A minibinder for Enterococcus propanediol dehydratase

The binder covers a patch of Enterococcus propanediol dehydratase where a loop runs into a helix, with the target's C-terminal stretch lying alongside. The design is a helical minibinder of 65 residues. Every structure here is a prediction, and each statement about binding comes from a computed assessment of that structure's interface, not from measurement.

Target sequence: MELELNVRPVVLIYHDNRSSTEDIQFVLYGMEEEKIPYSLEQKNFSTATEAAYVAANTSSLNVGIGYVNNEVVLHYKNLAPETPYQSIQRVVTCPPLILKNFGGNAARLVKGVPFKSIDPMEVKA

Starting binder: GEAQLKRVFRHLLADVRDVAQRGSAKDRAMQRHSIKYWMEEAGDEYPDLYQGFSDLLALFDRLAQ

Modelled complex:
């Protein structure tokens, strides 16, 4: 059995088989800009929140992202399962800068630095 | 490009009534912002799509009253 315990330290992103990873490309760019590694894996969950929670509990960096049913969720191991840090509904139509800030926030959570805003009233796209 | 704008328009249209009438304040703010963003992305290059997004924005604002 190849050992999952030796998985490189990455933010883990779970997406289901109905969710195109192209939809979250700017989330990935946000993490890349912050220089935090990530790994995408297709794994089916009924909700983005559950996917993100399991990802956070699997990741050695304790940060997980779930993309299910046109929703993307950012979670962290020590949070209550139903109370993630951030979520974006309707990912397909979300302006790219908001998605990029969301991805940056996953990286910033790893670094322990303040989040960027994903509030449309505060973000100038 | 044009294909992406058409895909975005379809999604925004499909959600417009539900978000305007049953969405949270956060959902409505995001939806309105999204419609405006994509309208400006269509710009002068895709005038029919620009008009479509403009009409959608007006509809959203009317439904959200």
């Amino acid at each position: 059995m190849e050992l999952e315990l030796n998985v490189r330290p990455v933010v883990l992103i779970y997406h289901d088989n109905r969710s195109s990873t192209e939809d979250i490309q700017f989330v990935l760019y946000g993490m890349e800009e912050e220089k935090i590694p990530y790994s995408l894996e297709q794994k089916n969950f009924s909700t983005a929140t559950e996917a993100a929670y399991v990802a956070a509990n699997t990741s050695s960096l304790n940060v997980g992202i779930g993309y299910v049913n046109n929703e993307v969720v950012l979670h962290y191991k020590n949070l209550a399962p139903e109370t993630p840090y951030q979520s974006i509904q309707r990912v397909v139509t979300c302006p790219p800068l908001i998605l990029k800030n969301f991805g940056g926030n996953a990286a910033r959570l790893v670094k322990g630095v303040p989040f960027k805003s994903i509030d449309p009233m505060e973000v100038k796209a | 490009g044009e294909a992406q704008l058409k895909r975005v328009f379809r999604h925004l249209l499909a959600d417009v009534r539900d978000v305007a009438q049953r969405g949270s304040a956060k959902d409505r703010a995001m939806q309105r912002h999204s419609i405006k963003y994509w309208m400006e992305e269509a710009g002068d290059e895709y005038p029919d799509l620009y008009q479509g997004f403009s009409d959608l924005l007006a509809l959203f604002d009317r439904l959200a009253q």

On the binder's first helix, Arg7 forms a salt bridge with target Asp23, and Arg7, Val8, His11 and Leu12 together cover target Val92 and Thr93. Binder Asp15, Val19 and Asp27 surround target Arg90. On the second helix, Ser34 and Trp38 hydrogen-bond to the backbone of target Thr93, while Met30, His33 and Tyr37 lie across a nonpolar surface of target Pro95, Pro96, Ile98 and Pro120. Each trial modifies the incumbent, the best design so far, and is compared with it. Substitutions always refer to the binder and carry forward only when a variant becomes the incumbent.

Trial 1 makes p.Arg7Leu and p.Val8Ser, and predicted binding is weaker. Leucine keeps neither the salt bridge to target Asp23 nor the packing on Val92, and serine only grazes target Thr93. Either the missing charge pair or the thinner nonpolar cover could be responsible.

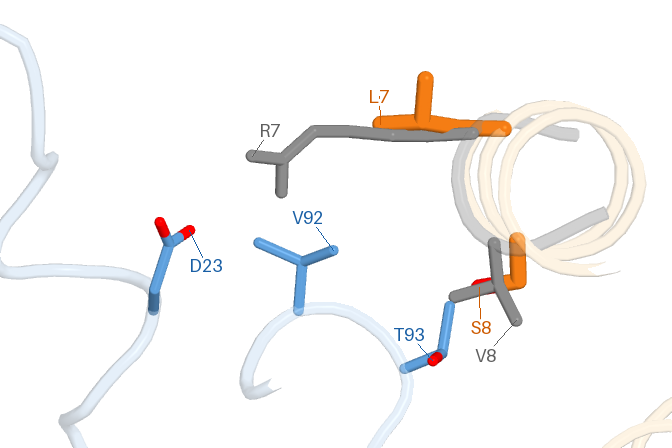
The substitutions p.Arg7Leu and p.Val8Ser beside target Asp23, Val92 and Thr93, with old side chains gray, new ones orange and target residues blue. Here and below, any dashes link polar atoms that lie close in one sampled model; a bond that most other predictions lack is treated as absent in the text.

With p.Arg7Asp and p.Leu12Arg in trial 2, predicted binding is far weaker. The variant cannot be placed reliably on the target, so its contacts are unknown. In the old arrangement, Asp7 would face the like charge of target Asp23, and a long, charged arginine would replace the leucine against target Thr93.

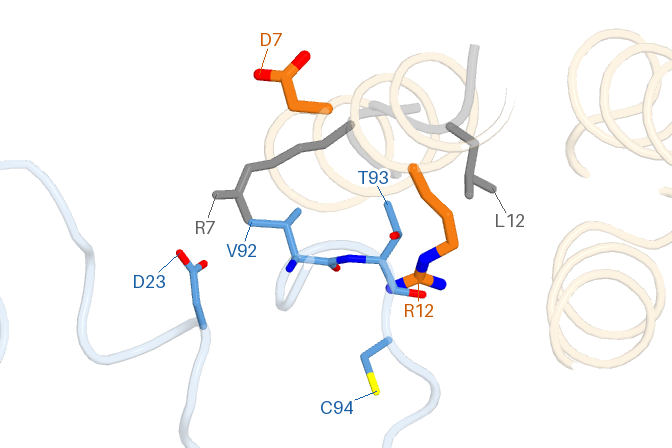
The p.Arg7Asp and p.Leu12Arg variant overlaid on the earlier design's pose, with target Asp23, Val92, Thr93 and Cys94.

Trial 3 pairs p.Val8Gln with p.Tyr37Trp and gives much weaker predicted binding. Gln8 stays against target Thr93 and adds a hydrogen bond to the Val92 backbone, while Trp37 keeps target Pro95 and Pro96 and reaches Ala125. However, binder Arg7 loses target Asp23 and Val92, which may outweigh these local gains.

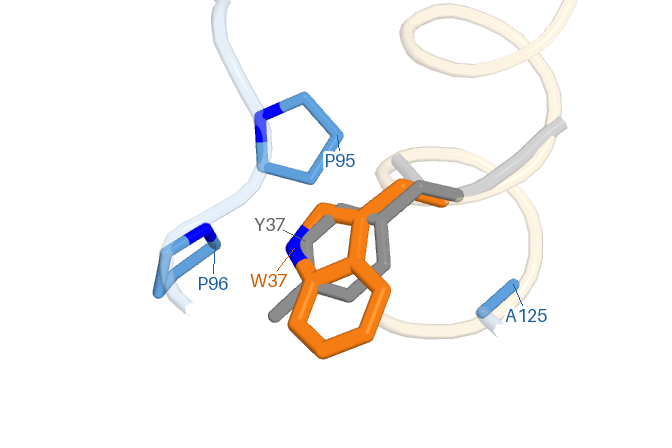
The site of p.Tyr37Trp, with target Pro95, Pro96 and Ala125.

In trial 4, p.Gln31Glu accompanies p.Tyr37Trp, and binding is predicted to be weaker. Glu31, like the glutamine, only brushes target Arg90, and binder Asp27 loses its salt bridge to that residue. Trp37 again reaches target Ala125. Both variants with this tryptophan fall behind, though neither separates it from its companion substitution.

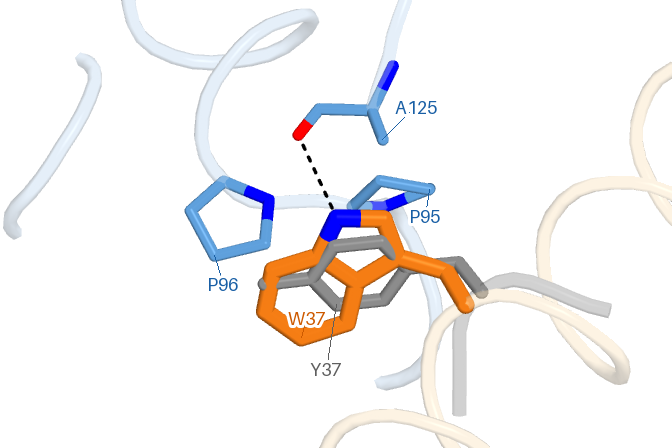
Target Pro95, Pro96 and Ala125 around p.Tyr37Trp.

Trial 5 introduces p.Asp15Glu and p.Ala29Leu, leaving predicted binding essentially unchanged. The longer acid still rests on target Arg90 but forms no salt bridge. Leu29 meets target Met121, whereas alanine hardly reached Pro120. A loss and a gain may cancel, and neither substitution is kept.

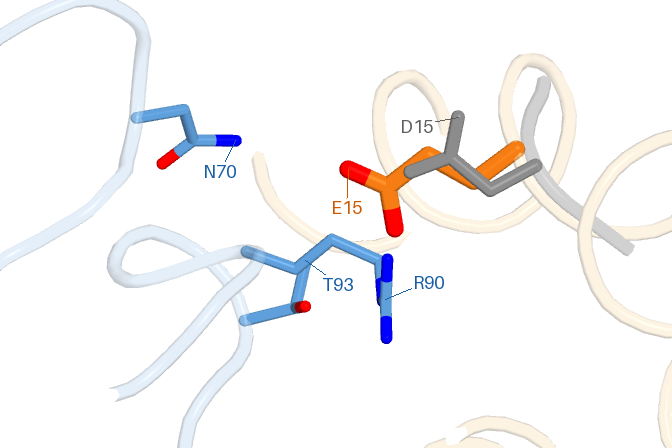
A view of p.Asp15Glu with target Asn70, Arg90 and Thr93.

For p.Ala29Trp and p.Tyr37Met in trial 6, predicted binding is far weaker. No dependable model of the complex emerges. Methionine gives up the flat ring that lay on target Pro95 and Pro96, and tryptophan may be too bulky near target Pro120, but both explanations are conjecture.

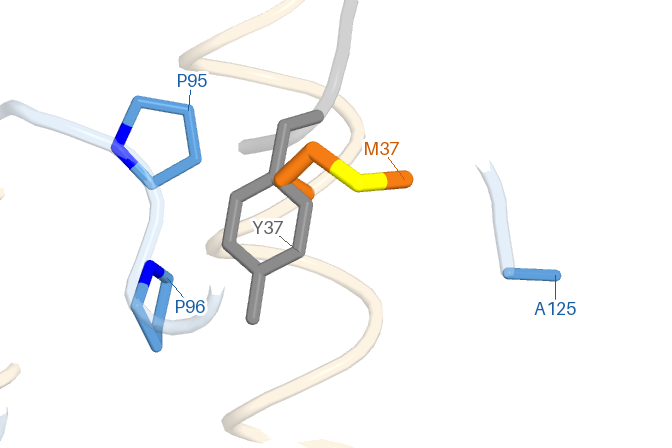
The substitution p.Tyr37Met near target Pro95, Pro96 and Ala125.

Trial 7 combines p.Lys26Ser and p.His33Phe, and predicted binding is stronger. Position 26 has no lasting contact with the target in either form. Phe33 retains target Pro95 and Pro120 and adds Ile98, so a less polar ring plausibly suits this hydrophobic surface, although its effect is not isolated. The variant becomes the incumbent.

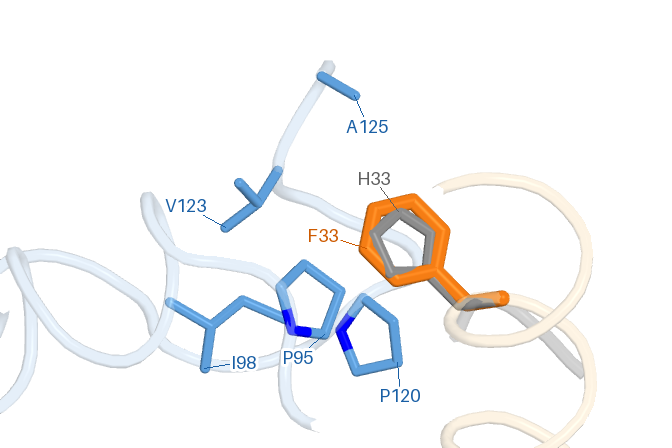
The site of p.His33Phe among target Pro95, Ile98, Pro120, Val123 and Ala125.

Trial 8 makes p.Leu12Tyr and p.Trp38Tyr, with much weaker predicted binding as the result. Tyr12 lies on target Thr93 as leucine did. Tyr38 also rests on Thr93, but its hydrogen bond goes to the backbone of target Cys94 instead, and the incumbent's contact between Trp38 and target Pro96 disappears. Tryptophan may place its donor and ring more suitably, or Tyr12 may crowd the site.

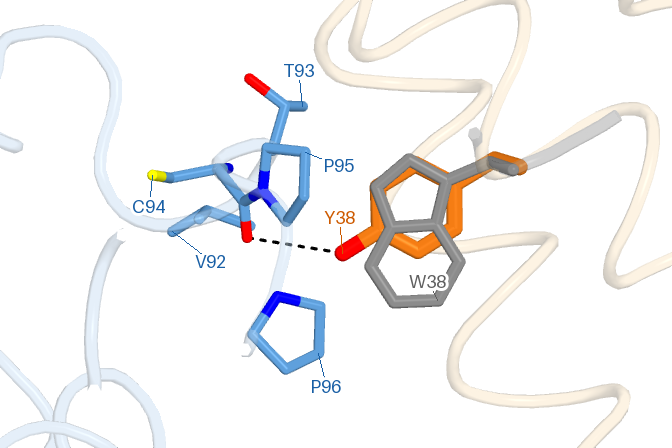
The substitution p.Trp38Tyr beside the target stretch from Val92 to Pro96.

After p.Gln31Phe and p.Met39Lys in trial 9, binding is predicted to be stronger. Phe31 settles against target Arg90, which glutamine scarcely reached. Aromatic rings can pack favorably on arginine's flat, charged end, making this a reasonable explanation. Position 39 does not steadily engage the target before or after, and both substitutions join the incumbent.

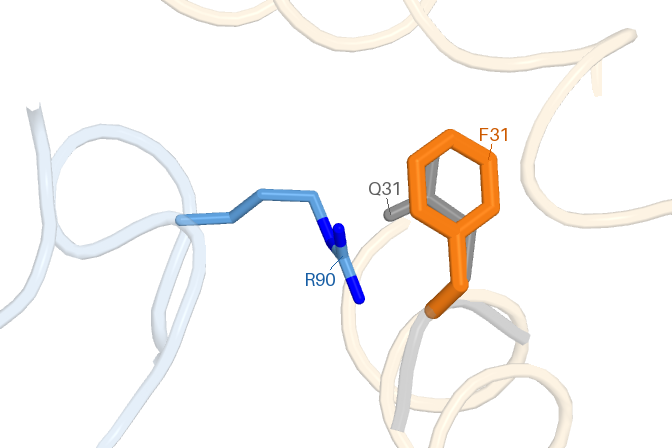
A view of p.Gln31Phe with target Arg90.

Trial 10 brings p.His11Met and p.Met30Leu, and predicted binding becomes far weaker. The target partners stay the same: Val92 and Thr93 for position 11, Ile98 and Pro120 for position 30. Elsewhere, binder Asp15 regains a salt bridge to target Arg90 that the incumbent lacks, but binder Arg7 comes away from target Asp23 and Val92. As in trial 3, the cost may lie at a residue that is not itself changed.

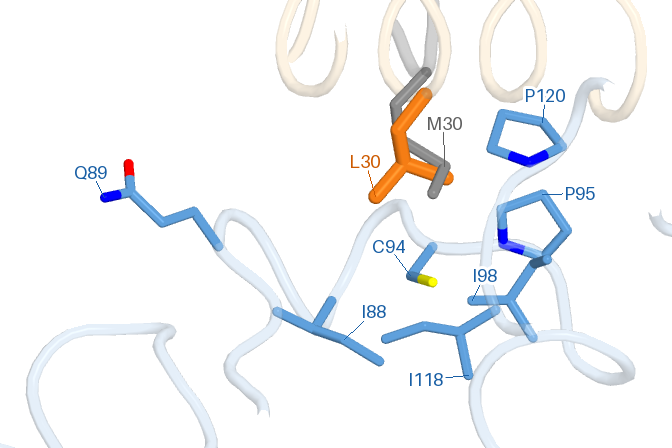
The site of p.Met30Leu, with target residues including Pro95, Ile98, Ile118 and Pro120.

In trial 11, p.Val8Ile and p.Ser34Asn yield weaker predicted binding. Ile8 extends its packing from target Thr93 to Val92. Asn34 remains against target Pro95 but loses serine's hydrogen bond to the Thr93 backbone. A backbone partner has little freedom to adjust, so the short hydroxyl may fit where a longer amide cannot.

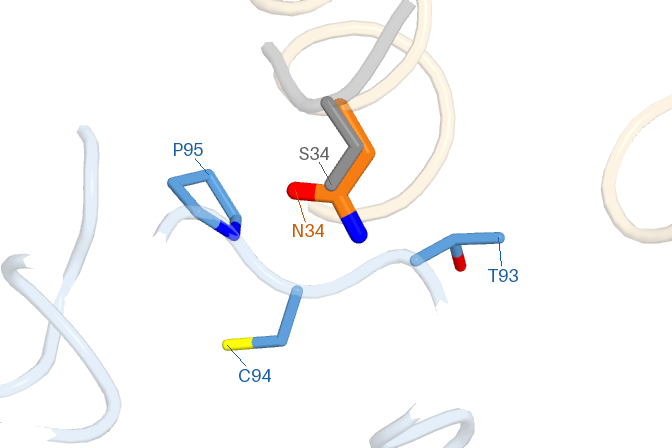
Target Thr93, Cys94 and Pro95 around p.Ser34Asn.

Trial 12 applies p.Asp15Arg and p.Asp27Asn, and predicted binding is much weaker. Arg15 puts a positive charge close to target Arg90, while Asn27 offers that residue a hydrogen bond in place of a salt bridge. Binder Val19 also leaves Arg90, and binder Ser34 leaves target Pro95. Turning the arginine's acidic surroundings repulsive is the likely cause.

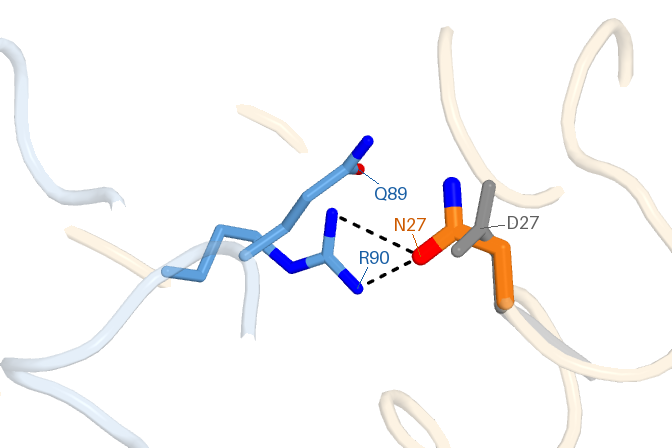
The substitution p.Asp27Asn beside target Gln89 and Arg90.

With p.Phe33Val and p.Gly52Lys, trial 13 gives stronger predicted binding. In the incumbent, Phe33 touches target Pro95, Pro120 and Lys124, of which valine keeps only Pro120. Binder Asp15 exchanges packing on target Arg90 for a salt bridge, and binder Ser34 loses its packing on target Pro95. The contacts do not clearly explain the gain. Position 52 has no stable target contact, though replacing glycine could steady the third helix. Both substitutions carry forward.

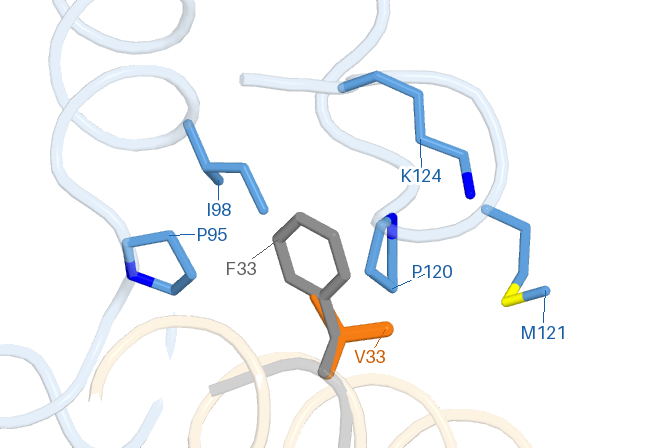
A view of p.Phe33Val with target Pro95, Ile98, Pro120, Met121 and Lys124.

Trial 14 joins p.Arg7Asn to p.Val33Trp, and binding is predicted to be weaker. Trp33 spreads over target Pro95, Ile98, Pro120 and Val123, while binder Tyr37 loses Pro95. Short, neutral Asn7 forms no bridge to target Asp23 and only skims Val92. The broader packing at position 33 apparently fails to make up for these losses.

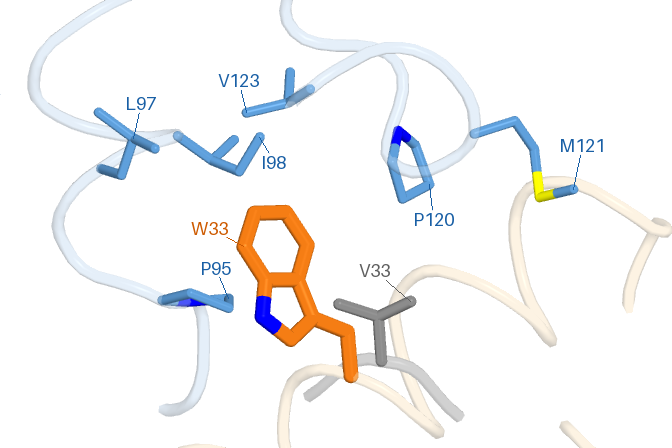
The site of p.Val33Trp, with target residues including Pro95, Ile98, Pro120 and Val123.

For trial 15, p.Asp15Arg and p.Met30Glu leave predicted binding far weaker. The modelled placement is too uncertain to read contacts from. Judging by the incumbent, Arg15 would turn attraction to target Arg90 into repulsion, and Glu30 would press a charge against nonpolar target Ile98 and Pro120.

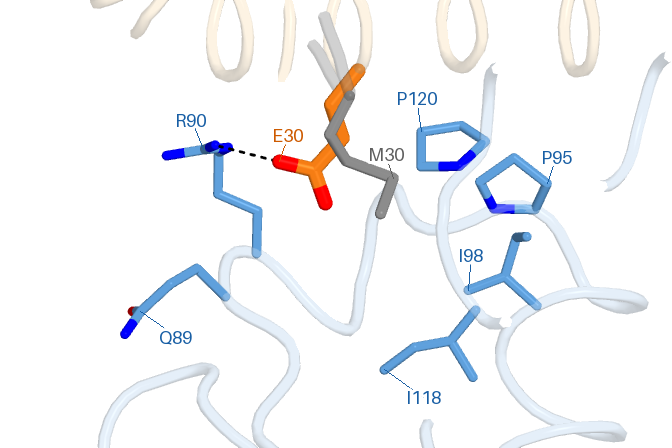
The substitution p.Met30Glu among target residues including Arg90, Ile98, Ile118 and Pro120.

Trial 16 makes p.His11Gly and p.Phe31Asp, and predicted binding is much weaker. Asp31 forms a salt bridge with target Arg90, but the ring's packing there is gone, as is that of binder Val19. Gly11 loses target Val92 and hardly reaches Thr93, and glycine may also loosen the helix. The new charge pair does not appear to compensate.

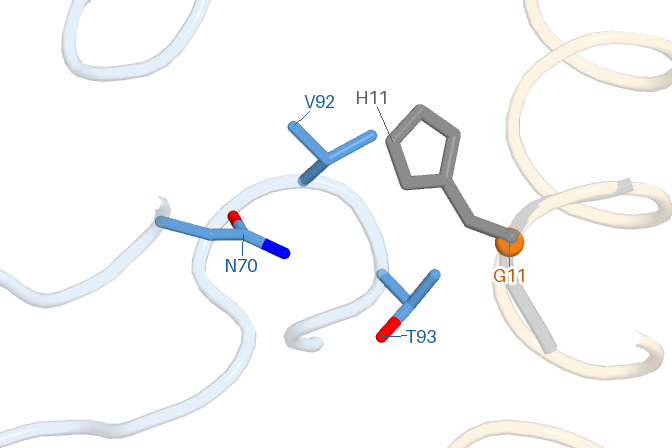
Target Asn70, Val92 and Thr93 around p.His11Gly.

In trial 17, p.Met30Pro and p.Val33Leu lead to weaker predicted binding. Pro30 keeps target Pro120 but loses Ile98, and proline tends to distort a helix. Leu33 adds target Met121 and binder Trp38 gains target Pro96, while binder Val19 leaves target Arg90. The proline is the likelier liability, though it is not tested alone.

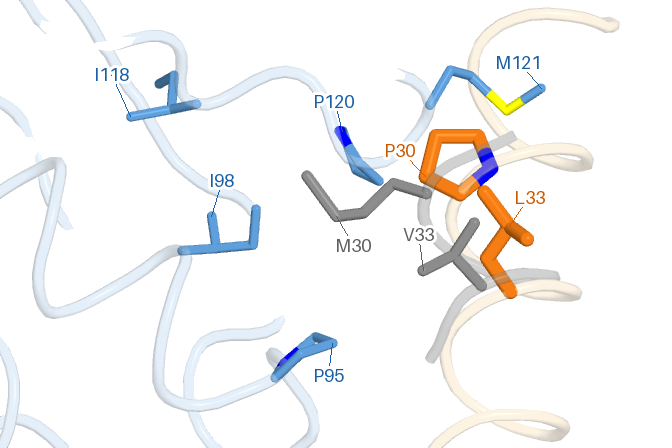
A view of p.Met30Pro and p.Val33Leu with target Pro95, Ile98, Ile118, Pro120 and Met121.

Trial 18 introduces p.Arg22Gln and p.Arg28Lys, and predicted binding stays about level. Neither position holds a consistent contact with the target before or after, which fits the outcome. The incumbent stays.

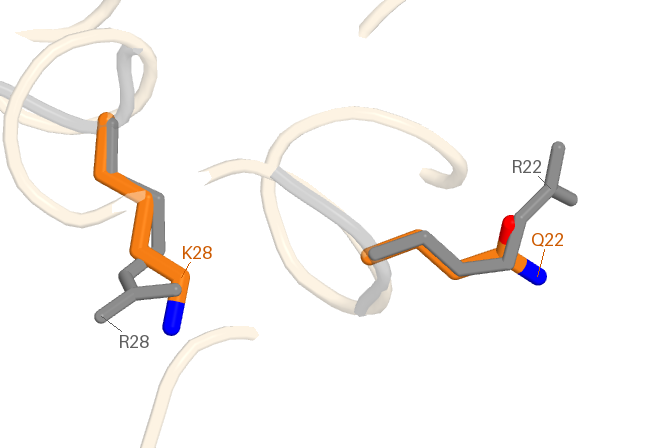
The substitutions p.Arg22Gln and p.Arg28Lys, with no target residue near enough to draw.

The best design overall is the one from trial 13, which differs from the start by p.Lys26Ser, p.Gln31Phe, p.His33Val, p.Met39Lys and p.Gly52Lys. Its predicted binding is far stronger than that of the starting binder, and its interface is modelled with confidence.

Final binder: GEAQLKRVFRHLLADVRDVAQRGSASDRAMFRVSIKYWKEEAGDEYPDLYQKFSDLLALFDRLAQ

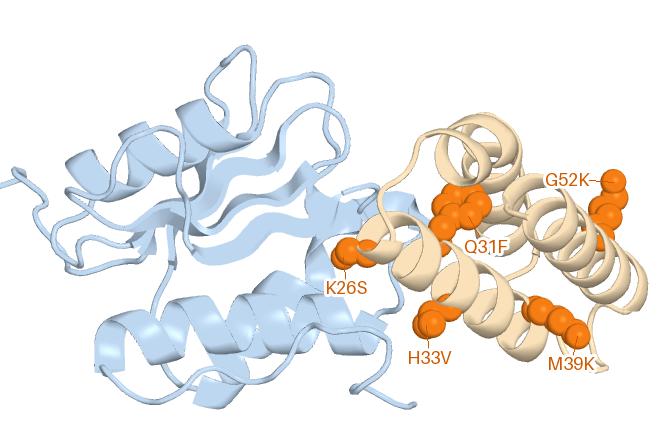
The whole final complex, with the target pale blue, the binder pale orange and the side chains that differ from the start as orange spheres.

The predictions favor a binder that complements the target's charges. Binder position 7 is best served by arginine, long enough to lie on target Val92 and pair with Asp23, and every variant seen to lose those contacts falls behind. Around target Arg90, the preferred binder residues are aspartate at 15, valine at 19 and phenylalanine at 31. Binder Asp27 is also retained, although its salt bridge is absent from the final model.

Around target Thr93, the predictions favor keeping binder Val8, His11 and Leu12 for packing, with Ser34 and Trp38 hydrogen-bonding to the target backbone. The proline-rich surface suits binder Met30, Tyr37 and a nonpolar residue at 33, where valine is enough. Changes to avoid, bearing in mind that all come in pairs, are like charges beside target Asp23 or Arg90, a charge against target Ile98, glycine or proline at helical contact positions, and added bulk that comes at the expense of existing salt bridges or hydrogen bonds.